Scientist: The target is Psb28, a photosystem II protein from Synechococcus sp. Its sequence is: MASIEFSPGIQEVPTQVRVLKSKTGNRGSAIFRFEDLKSDTQNILGMRMIDEEGELTTRNIRAKFLNGEFKALEVTYDMETEAEWDRFLRFMERFSAANQMGMA

The binder is an antibody Fv, starting from: VH: QVQLVQSGAEVKKPGASVKVSCKAFGYTFTDYYIHWVRQAPGQGLEWVGWINLEDGGTNYAQKFQGRVTMTRDTSISTAYMELSRLRSDDTAVYYCARQPLNRNYLDIWGQGTMVTVSS VL: DIQMTQSPSSVSASVGDRVTIACRASESVLIGLNWYQQRPGKAPQLLIYAVVNLHSGVPSRFSGSGSGTDFTLTINSLQPEDFATYYCQQSYIDPWTFGGGTKLEIK

Structure prediction before any mutation:
Amino acid sequence: MASIEFSPGIQEVPTQVRVLKSKTGNRGSAIFRFEDLKSDTQNILGMRMIDEEGELTTRNIRAKFLNGEFKALEVTYDMETEAEWDRFLRFMERFSAANQMGMA
Amino acid sequence: QVQLVQSGAEVKKPGASVKVSCKAFGYTFTDYYIHWVRQAPGQGLEWVGWINLEDGGTNYAQKFQGRVTMTRDTSISTAYMELSRLRSDDTAVYYCARQPLNRNYLDIWGQGTMVTVSS
Amino acid sequence: DIQMTQSPSSVSASVGDRVTIACRASESVLIGLNWYQQRPGKAPQLLIYAVVNLHSGVPSRFSGSGSGTDFTLTINSLQPEDFATYYCQQSYIDPWTFGGGTKLEIK
């Protein structure tokens, strides 16, 4: 079962995912936006993407505020190789199927 | 009312440049991306690229890399696309369209700007 | 780049008909698939996003289905205002790419 977690055992579903691939090779980035978090935002140190092949992790997390109120977390996962790219795509296939996530 | 209003039609010679403007009304300009999409006469839609209106970041289709520049002026809620070294196959209607920062679609489109490149 | 192939390129139909339009991606786009309607001489308008979601104000006779690489737009009980060109577009991986379009003409 594929899942995304900030806090152990608390599953999150992003509001949006954008994916950029470098035209010259093996680099890419995925940017996740979470507007409705279940996890306590004050204790977030990283994001884990978990499936049957293991975990993908990133600490590239930015909080977005509007008028002093929390609006969203934006999380960036960078990929440097074709293997990382292919592994990420397999995770996204599994996660999308398991969570009925839209690219809304 | 929410709308995008583009600059008027342009006629250019090969080798020239064109700069099309796209002015936003009725919403917070910097909460969106602006995409540029073109359509040659009788043809389909072709993506040119986007600009993130919050931070000015851009991404261009490979075909246009090196010839296109997208900019914005947040003080007048206006996005721009400049295409250089024009050739006859750049003749098209150029649309701007907005993407919400939290969605992956283009919900409001400008009326289009016809750019004609002829010798 | 992900190529989007639409079929058919054109279709003639009568008011009241049920019409389906197919869209195929060269690689999986998950559910990152939108549909746009373009009437002659007008800018495109968003119709359906994320495969199945009708944009605000879009009549319920429009519906979308599919996932991964194969997607369908269905128009039930075709109306006079539906004669237009329809484009699918993937929004999963940049560059965003459009299908070649399907022109729906009155019979």

Where does it sit?

Colleague: Across several strands, a helix and the C-terminal tail. Both the structures and the binding changes come from computation, with nothing measured in the lab. Binder residues carry HC or LC for heavy or light chain, unmarked residues are the target's, and numbering is sequential along each chain.

Scientist: I'll call the best design so far the parent sequence. Is HC N102D + LC Y92R an improvement or a regression over it?

Colleague: A large predicted regression. In the parent, HC Asn102 hydrogen-bonds to target Glu35, and LC Tyr92 rests against Val19 and Leu89. The mutant cannot be placed reliably. An acid beside Glu35 and a charge on that hydrophobic patch are both plausible causes.

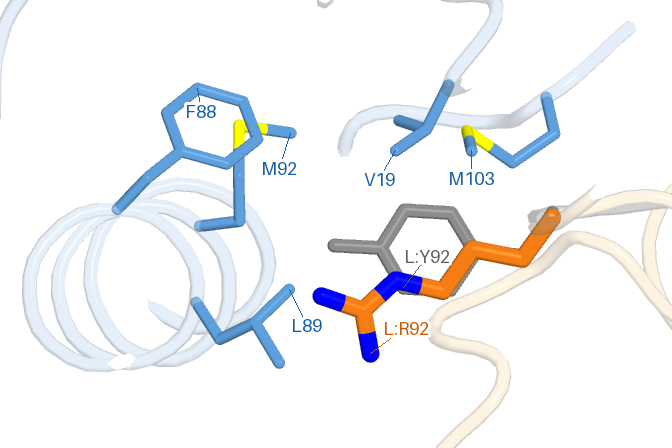
LC Y92R, overlaid on the parent's pose, with the old side chain gray, the new one orange and target residues including Val19 and Leu89 blue. In every panel, a dashed line is a polar contact in that particular model; some don't hold up in repeat predictions, and the text doesn't count them.

Scientist: Is LC Y92M + LC I93W a gain or a loss for binding?

Colleague: A heavy loss, as modelled. The original CDR-L3 pair covers target Val19, Trp85 and Leu89, and the mutant has no dependable pose. Both replacements are hydrophobic, so shape probably matters here too, though neither can be blamed alone.

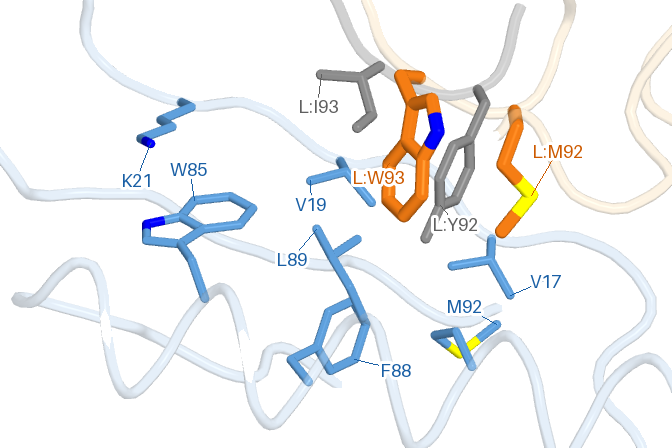
LC Y92M + LC I93W near target Val19, Trp85 and Leu89.

Scientist: Does LC L30K + LC I31L gain affinity?

Colleague: No, predicted affinity falls sharply. In CDR-L1, LC Leu30 lies along the target helix at Met92, Glu93 and Ser96, while LC Ile31 touches Met101. The mutant's placement is uncertain. Lysine might reach Glu93, but partly burying its charge could cost more than that pairing returns.

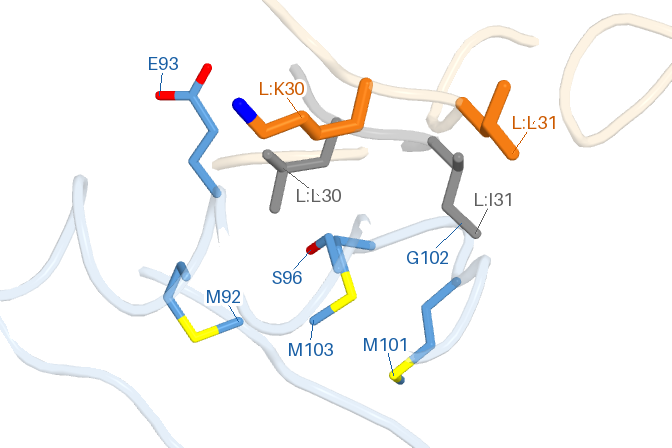
LC L30K + LC I31L near target Met92, Glu93 and Met101.

Scientist: Would HC N102D + HC R103K be a stronger or a weaker candidate?

Colleague: Much weaker, by prediction. The parent's CDR-H3 bonds to target Glu35 through HC Asn102, and to Gln16 through the backbone of HC Arg103. No trustworthy complex emerges for the mutant. Lysine could keep a backbone bond, so I suspect aspartate repelling Glu35, but that edit is not isolated.

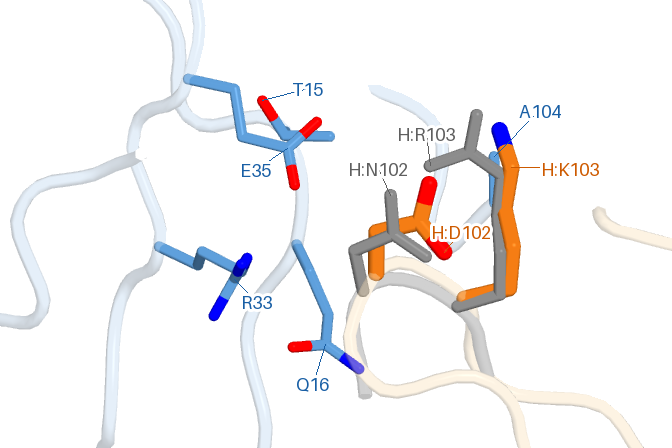
HC N102D + HC R103K, overlaid on the parent's pose, near target Gln16 and Glu35.

Scientist: Compared with the parent sequence, does LC Y92L improve binding?

Colleague: No, computed binding declines. Leucine keeps the backbone hydrogen bond and packing with target Val19 but loses Leu89. The longer aromatic side chain seems necessary to span strand and helix.

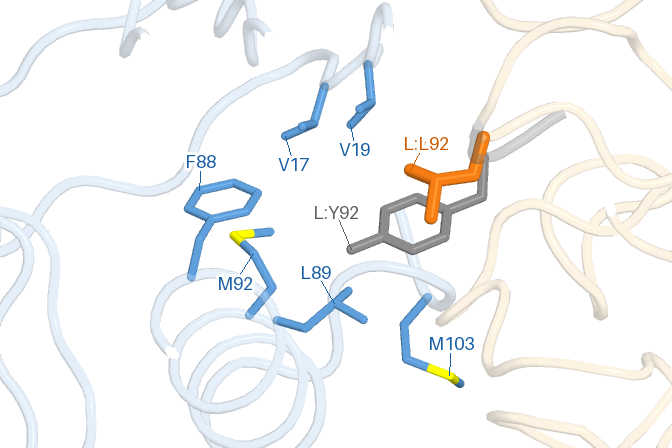
LC Y92L near target Val19, Phe88 and Leu89.

Scientist: Is LC I31N expected to increase affinity?

Colleague: Yes, an increase is expected, and this becomes the parent sequence. Isoleucine only leans on target Met101, whereas asparagine hydrogen-bonds to its backbone and touches Gly102. HC Tyr105 also gains contact with Ala104. The tail's available backbone probably suits a polar partner.

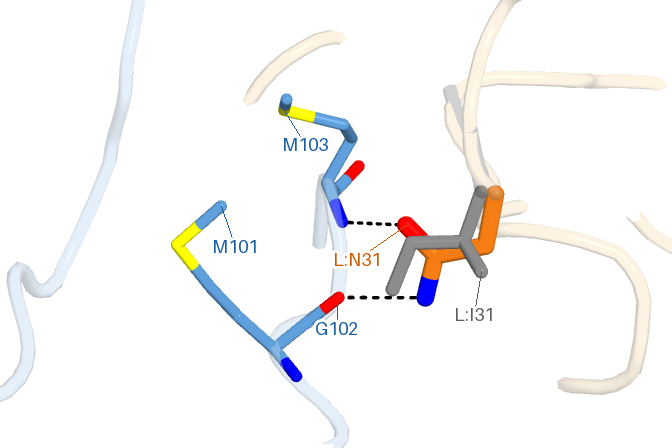
LC I31N near target Met101, Gly102 and Met103.

Scientist: Is LC L30M an improvement or a regression?

Colleague: A predicted regression. Methionine keeps target Met92 and Ser96 but trades Glu93 for Met101, and the binder shifts. HC Arg103 gains a salt bridge to Glu35 while nearing the like-charged Arg33, and CDR-H3 loses hydrogen bonds to Gln16 and Glu35. Branched leucine may seat the whole interface better than flexible methionine.

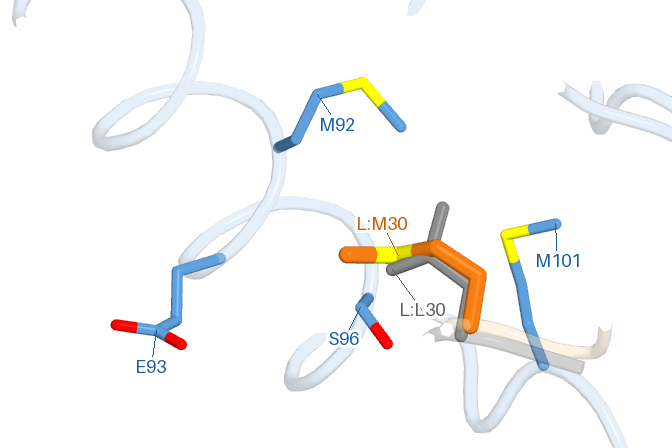
LC L30M near target Met92, Ser96 and Met101, with the parent overlaid on the new pose.

Scientist: Would you call HC Y33L a gain or a loss?

Colleague: A wash in the predictions, so tyrosine stays. Its ring lies against target Arg18, which leucine hardly reaches, and the mutant also loses LC Tyr92's backbone bond to Val19. The contacts don't explain why these losses are tolerated.

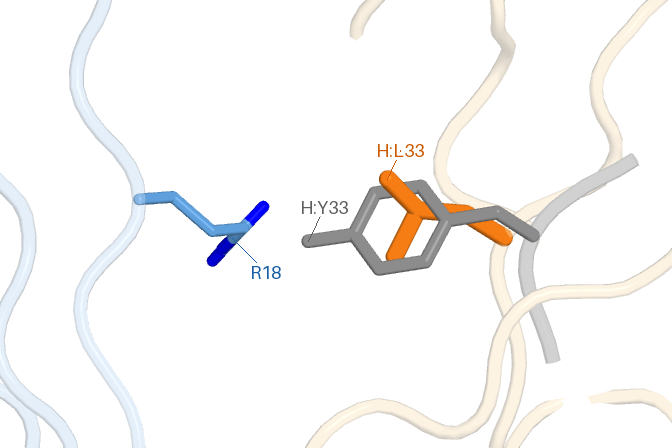
HC Y33L beside target Arg18.

Scientist: Is HC N102H a gain-of-affinity edit?

Colleague: No, it greatly reduces predicted affinity. Asparagine's hydrogen bond to target Glu35 disappears, and histidine only grazes Gln16 and Arg33. The binder moves, and new contacts, including a salt bridge from HC Arg103 to Glu35, don't compensate. A small neutral amide seems to fit best, consistent with the aspartate mutants.

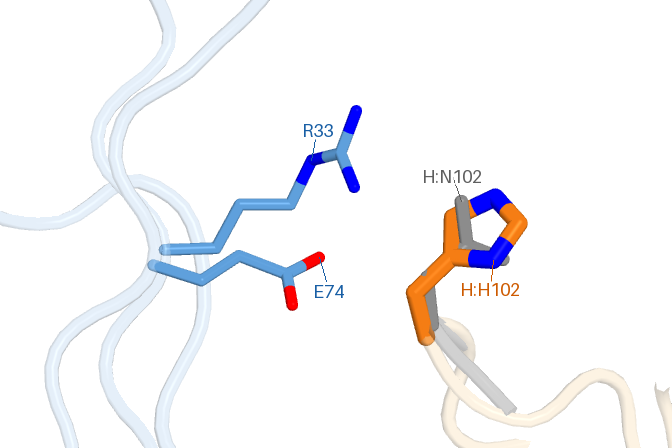
HC N102H near target Arg33 and Glu74, with the parent overlaid on the new pose.

Scientist: Would LC G32S make a stronger or a weaker binder?

Colleague: Weaker, as modelled. Glycine scarcely meets target Met103, and serine packs against it, but HC Asn104 and HC Tyr105 lose their contacts with Ala104. Serine may disturb the tail while adding too little in return.

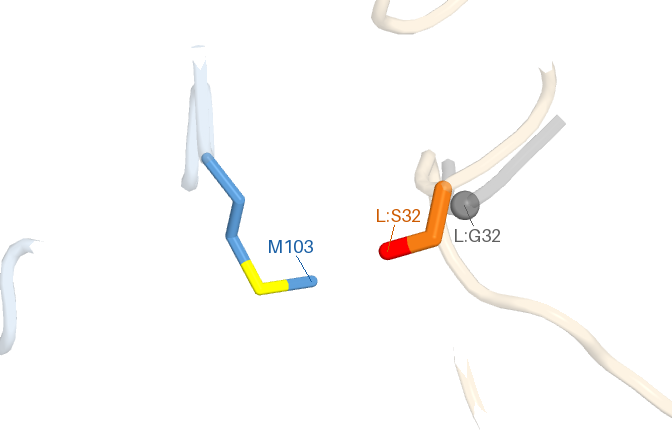
LC G32S beside target Met103.

Scientist: Against the parent sequence, does LC G32F improve binding?

Colleague: Yes, predicted binding improves, and the edit is carried forward. Where glycine offers almost nothing, the ring reaches target Val17 and Met101. HC Leu101 also gains contact with Arg33, although CDR-H3 gives up hydrogen bonds to Gln16 and HC Glu54 approaches Glu74. Burying hydrophobic surface beyond serine's reach probably outweighs those costs.

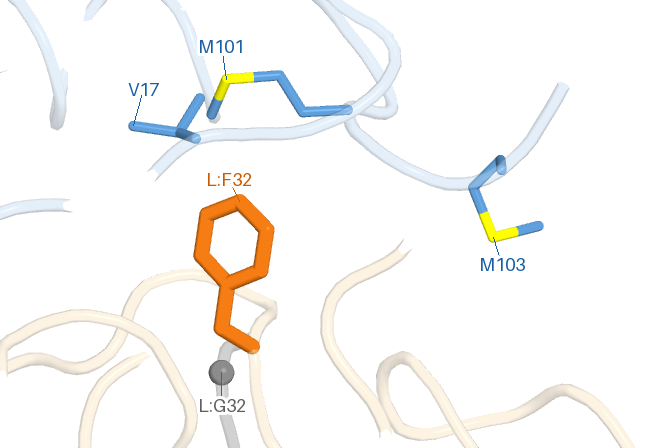
LC G32F near target Val17, Met101 and Met103.

Scientist: Is HC Y33R + LC L30V expected to raise affinity?

Colleague: No, a large decrease is expected. In this parent, HC Tyr33 hydrogen-bonds to target Arg18 and LC Leu30 sits on the helix, while the mutant has no reliable placement. Arginine could repel Arg18, and valine could fall short of the helix, but the effects can't be separated.

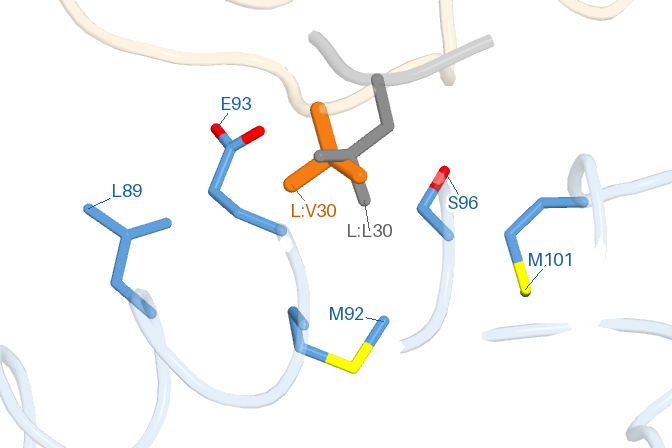
LC L30V near target Met92, Glu93 and Ser96.

Scientist: Is HC R103S an improvement or a regression?

Colleague: Neither; it is predicted to perform on par, and arginine stays. Arginine touches target Ala104, while serine just brushes Thr15, Gln16 and Ala104. The long, charged side chain apparently adds little here.

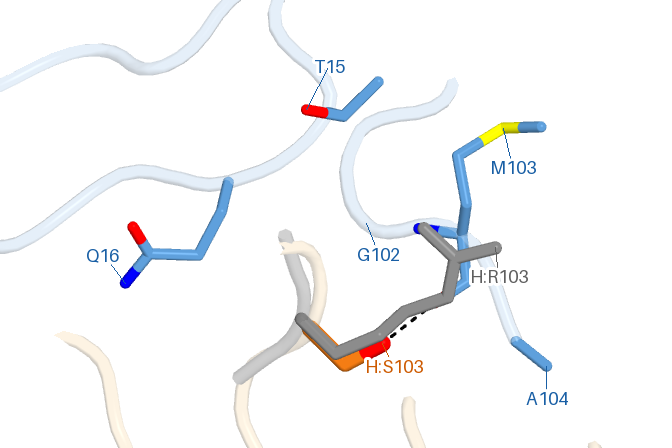
HC R103S near target Thr15, Gln16 and Ala104.

Scientist: Is HC L53P a gain or a loss, in your view?

Colleague: A computed loss. Neither residue makes lasting contact with the target, yet HC Tyr33 loses its hydrogen bond to Arg18, while contacts appear at Leu20 and Gln16. Proline restricts the backbone and may reshape CDR-H2, which would make the effect indirect.

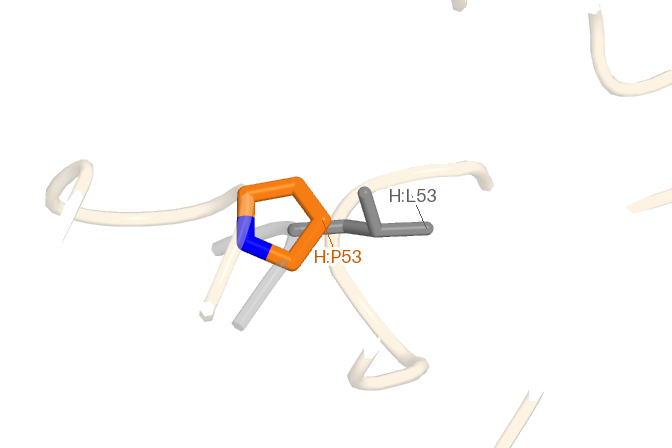
HC L53P, with no target residue close enough to draw.

Scientist: Does LC N31W gain affinity?

Colleague: No, predicted affinity drops steeply. In this parent, asparagine hydrogen-bonds to target Gln100 and the Met101 backbone. Tryptophan substitutes packing against Ser96, Met101 and Gly102, while LC Phe32 loses Met101 and LC Tyr92 loses Met92. As with isoleucine, packing seems a poor substitute for hydrogen bonding, and the bulk may displace neighbours.

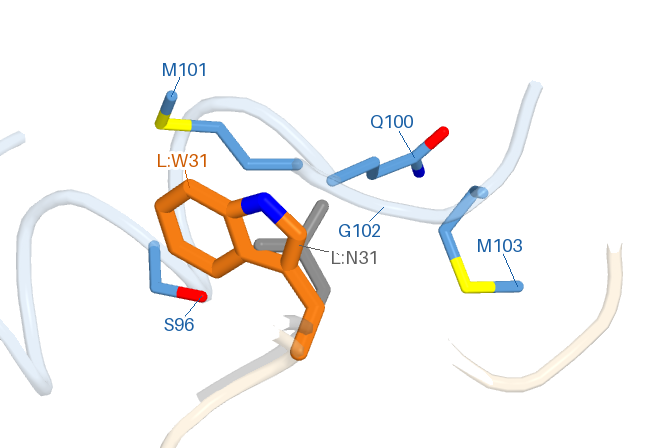
LC N31W near target Ser96, Gln100 and Met101.

Scientist: Would HC Y33E be a stronger or a weaker candidate?

Colleague: Weaker, the prediction suggests. Glutamate replaces tyrosine's hydrogen bond and packing at target Arg18 with a salt bridge, but LC Asp94 loses its own bridge to that arginine. The two acids may compete for one partner, a problem neutral leucine would not create.

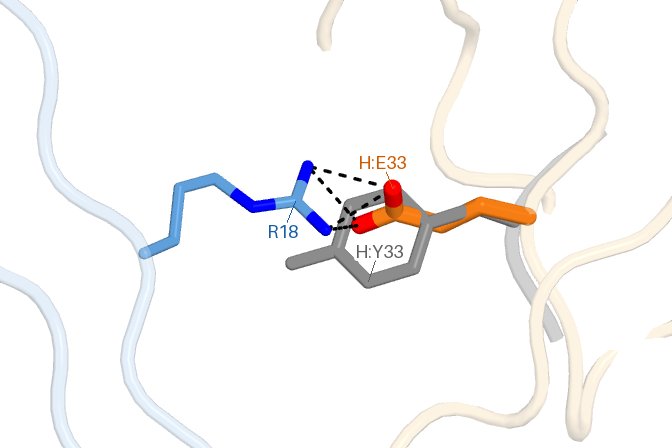
HC Y33E beside target Arg18.

Scientist: Compared with the parent sequence, does HC L106I + LC S28N bind better?

Colleague: Yes, modelled binding improves, and both edits are kept. LC Ser28 hydrogen-bonds to target Glu93, whereas asparagine packs against it. HC position 106 has no consistent target contact with either residue. Elsewhere, HC Glu54 gains a salt bridge to Lys71, though HC Asp55 nears the like-charged Glu74. The bridge may help, but neither edit can take sole credit.

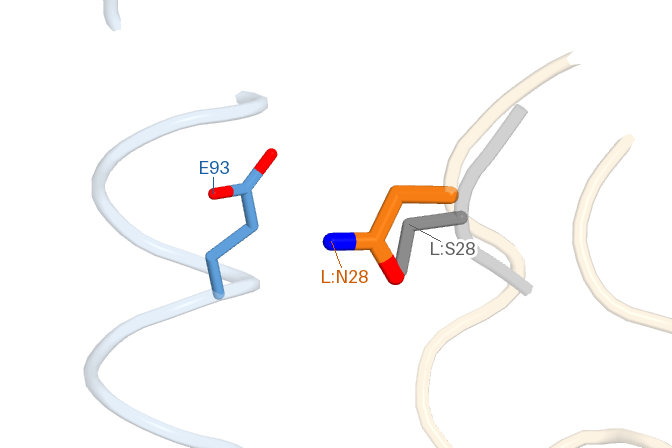
LC S28N beside target Glu93.

Scientist: Is HC R103M expected to increase affinity?

Colleague: No, a decrease is expected. Methionine keeps arginine's contact with target Ala104 and adds Met103, while LC Asn31 gains a bond to the Met101 backbone. These contacts don't explain the decline, and since serine is tolerated, lost charge alone is an unlikely cause.

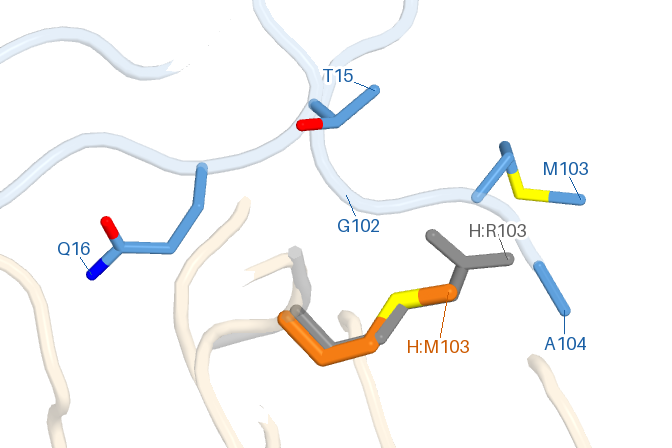
HC R103M near target Met103 and Ala104.

Scientist: Which design is best overall?

Colleague: The one carrying HC L106I + LC S28N + LC I31N + LC G32F. It is predicted to bind far better than the start, with a confidently modelled interface. Its sequence is: VH: QVQLVQSGAEVKKPGASVKVSCKAFGYTFTDYYIHWVRQAPGQGLEWVGWINLEDGGTNYAQKFQGRVTMTRDTSISTAYMELSRLRSDDTAVYYCARQPLNRNYIDIWGQGTMVTVSS VL: DIQMTQSPSSVSASVGDRVTIACRASENVLNFLNWYQQRPGKAPQLLIYAVVNLHSGVPSRFSGSGSGTDFTLTINSLQPEDFATYYCQQSYIDPWTFGGGTKLEIK

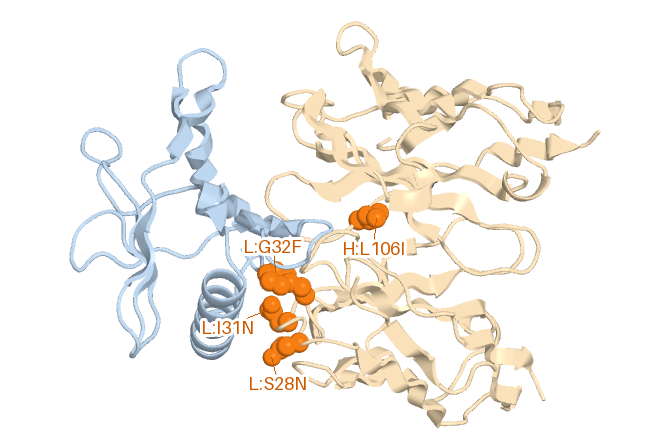
The final complex, with the target pale blue, the binder pale orange and side chains that differ from the start as orange spheres.

Scientist: So what does this target want from a binder?

Colleague: The predictions favor closely fitted hydrophobic side chains across strand and helix. That means LC Leu30 along the helix, aromatic LC Phe32 reaching Val17 and Met101, and LC Tyr92 and LC Ile93 covering Val19, Trp85 and Leu89.

Around that core, they favor small amides that hydrogen-bond: LC Asn31 at the target's tail and HC Asn102 at Glu35. Target Arg18 is held by the acidic LC Asp94 and several aromatic residues, including HC Tyr33, where leucine is tolerated in an earlier parent. HC position 103 accepts arginine or serine.

They disfavor a second acid at Arg18, proline at HC position 53, methionine at HC position 103 or LC position 30, rings in place of those two amides, and side chains too short to reach across, such as serine at LC position 32 or leucine at LC position 92. A new contact has to be weighed against whatever it displaces elsewhere.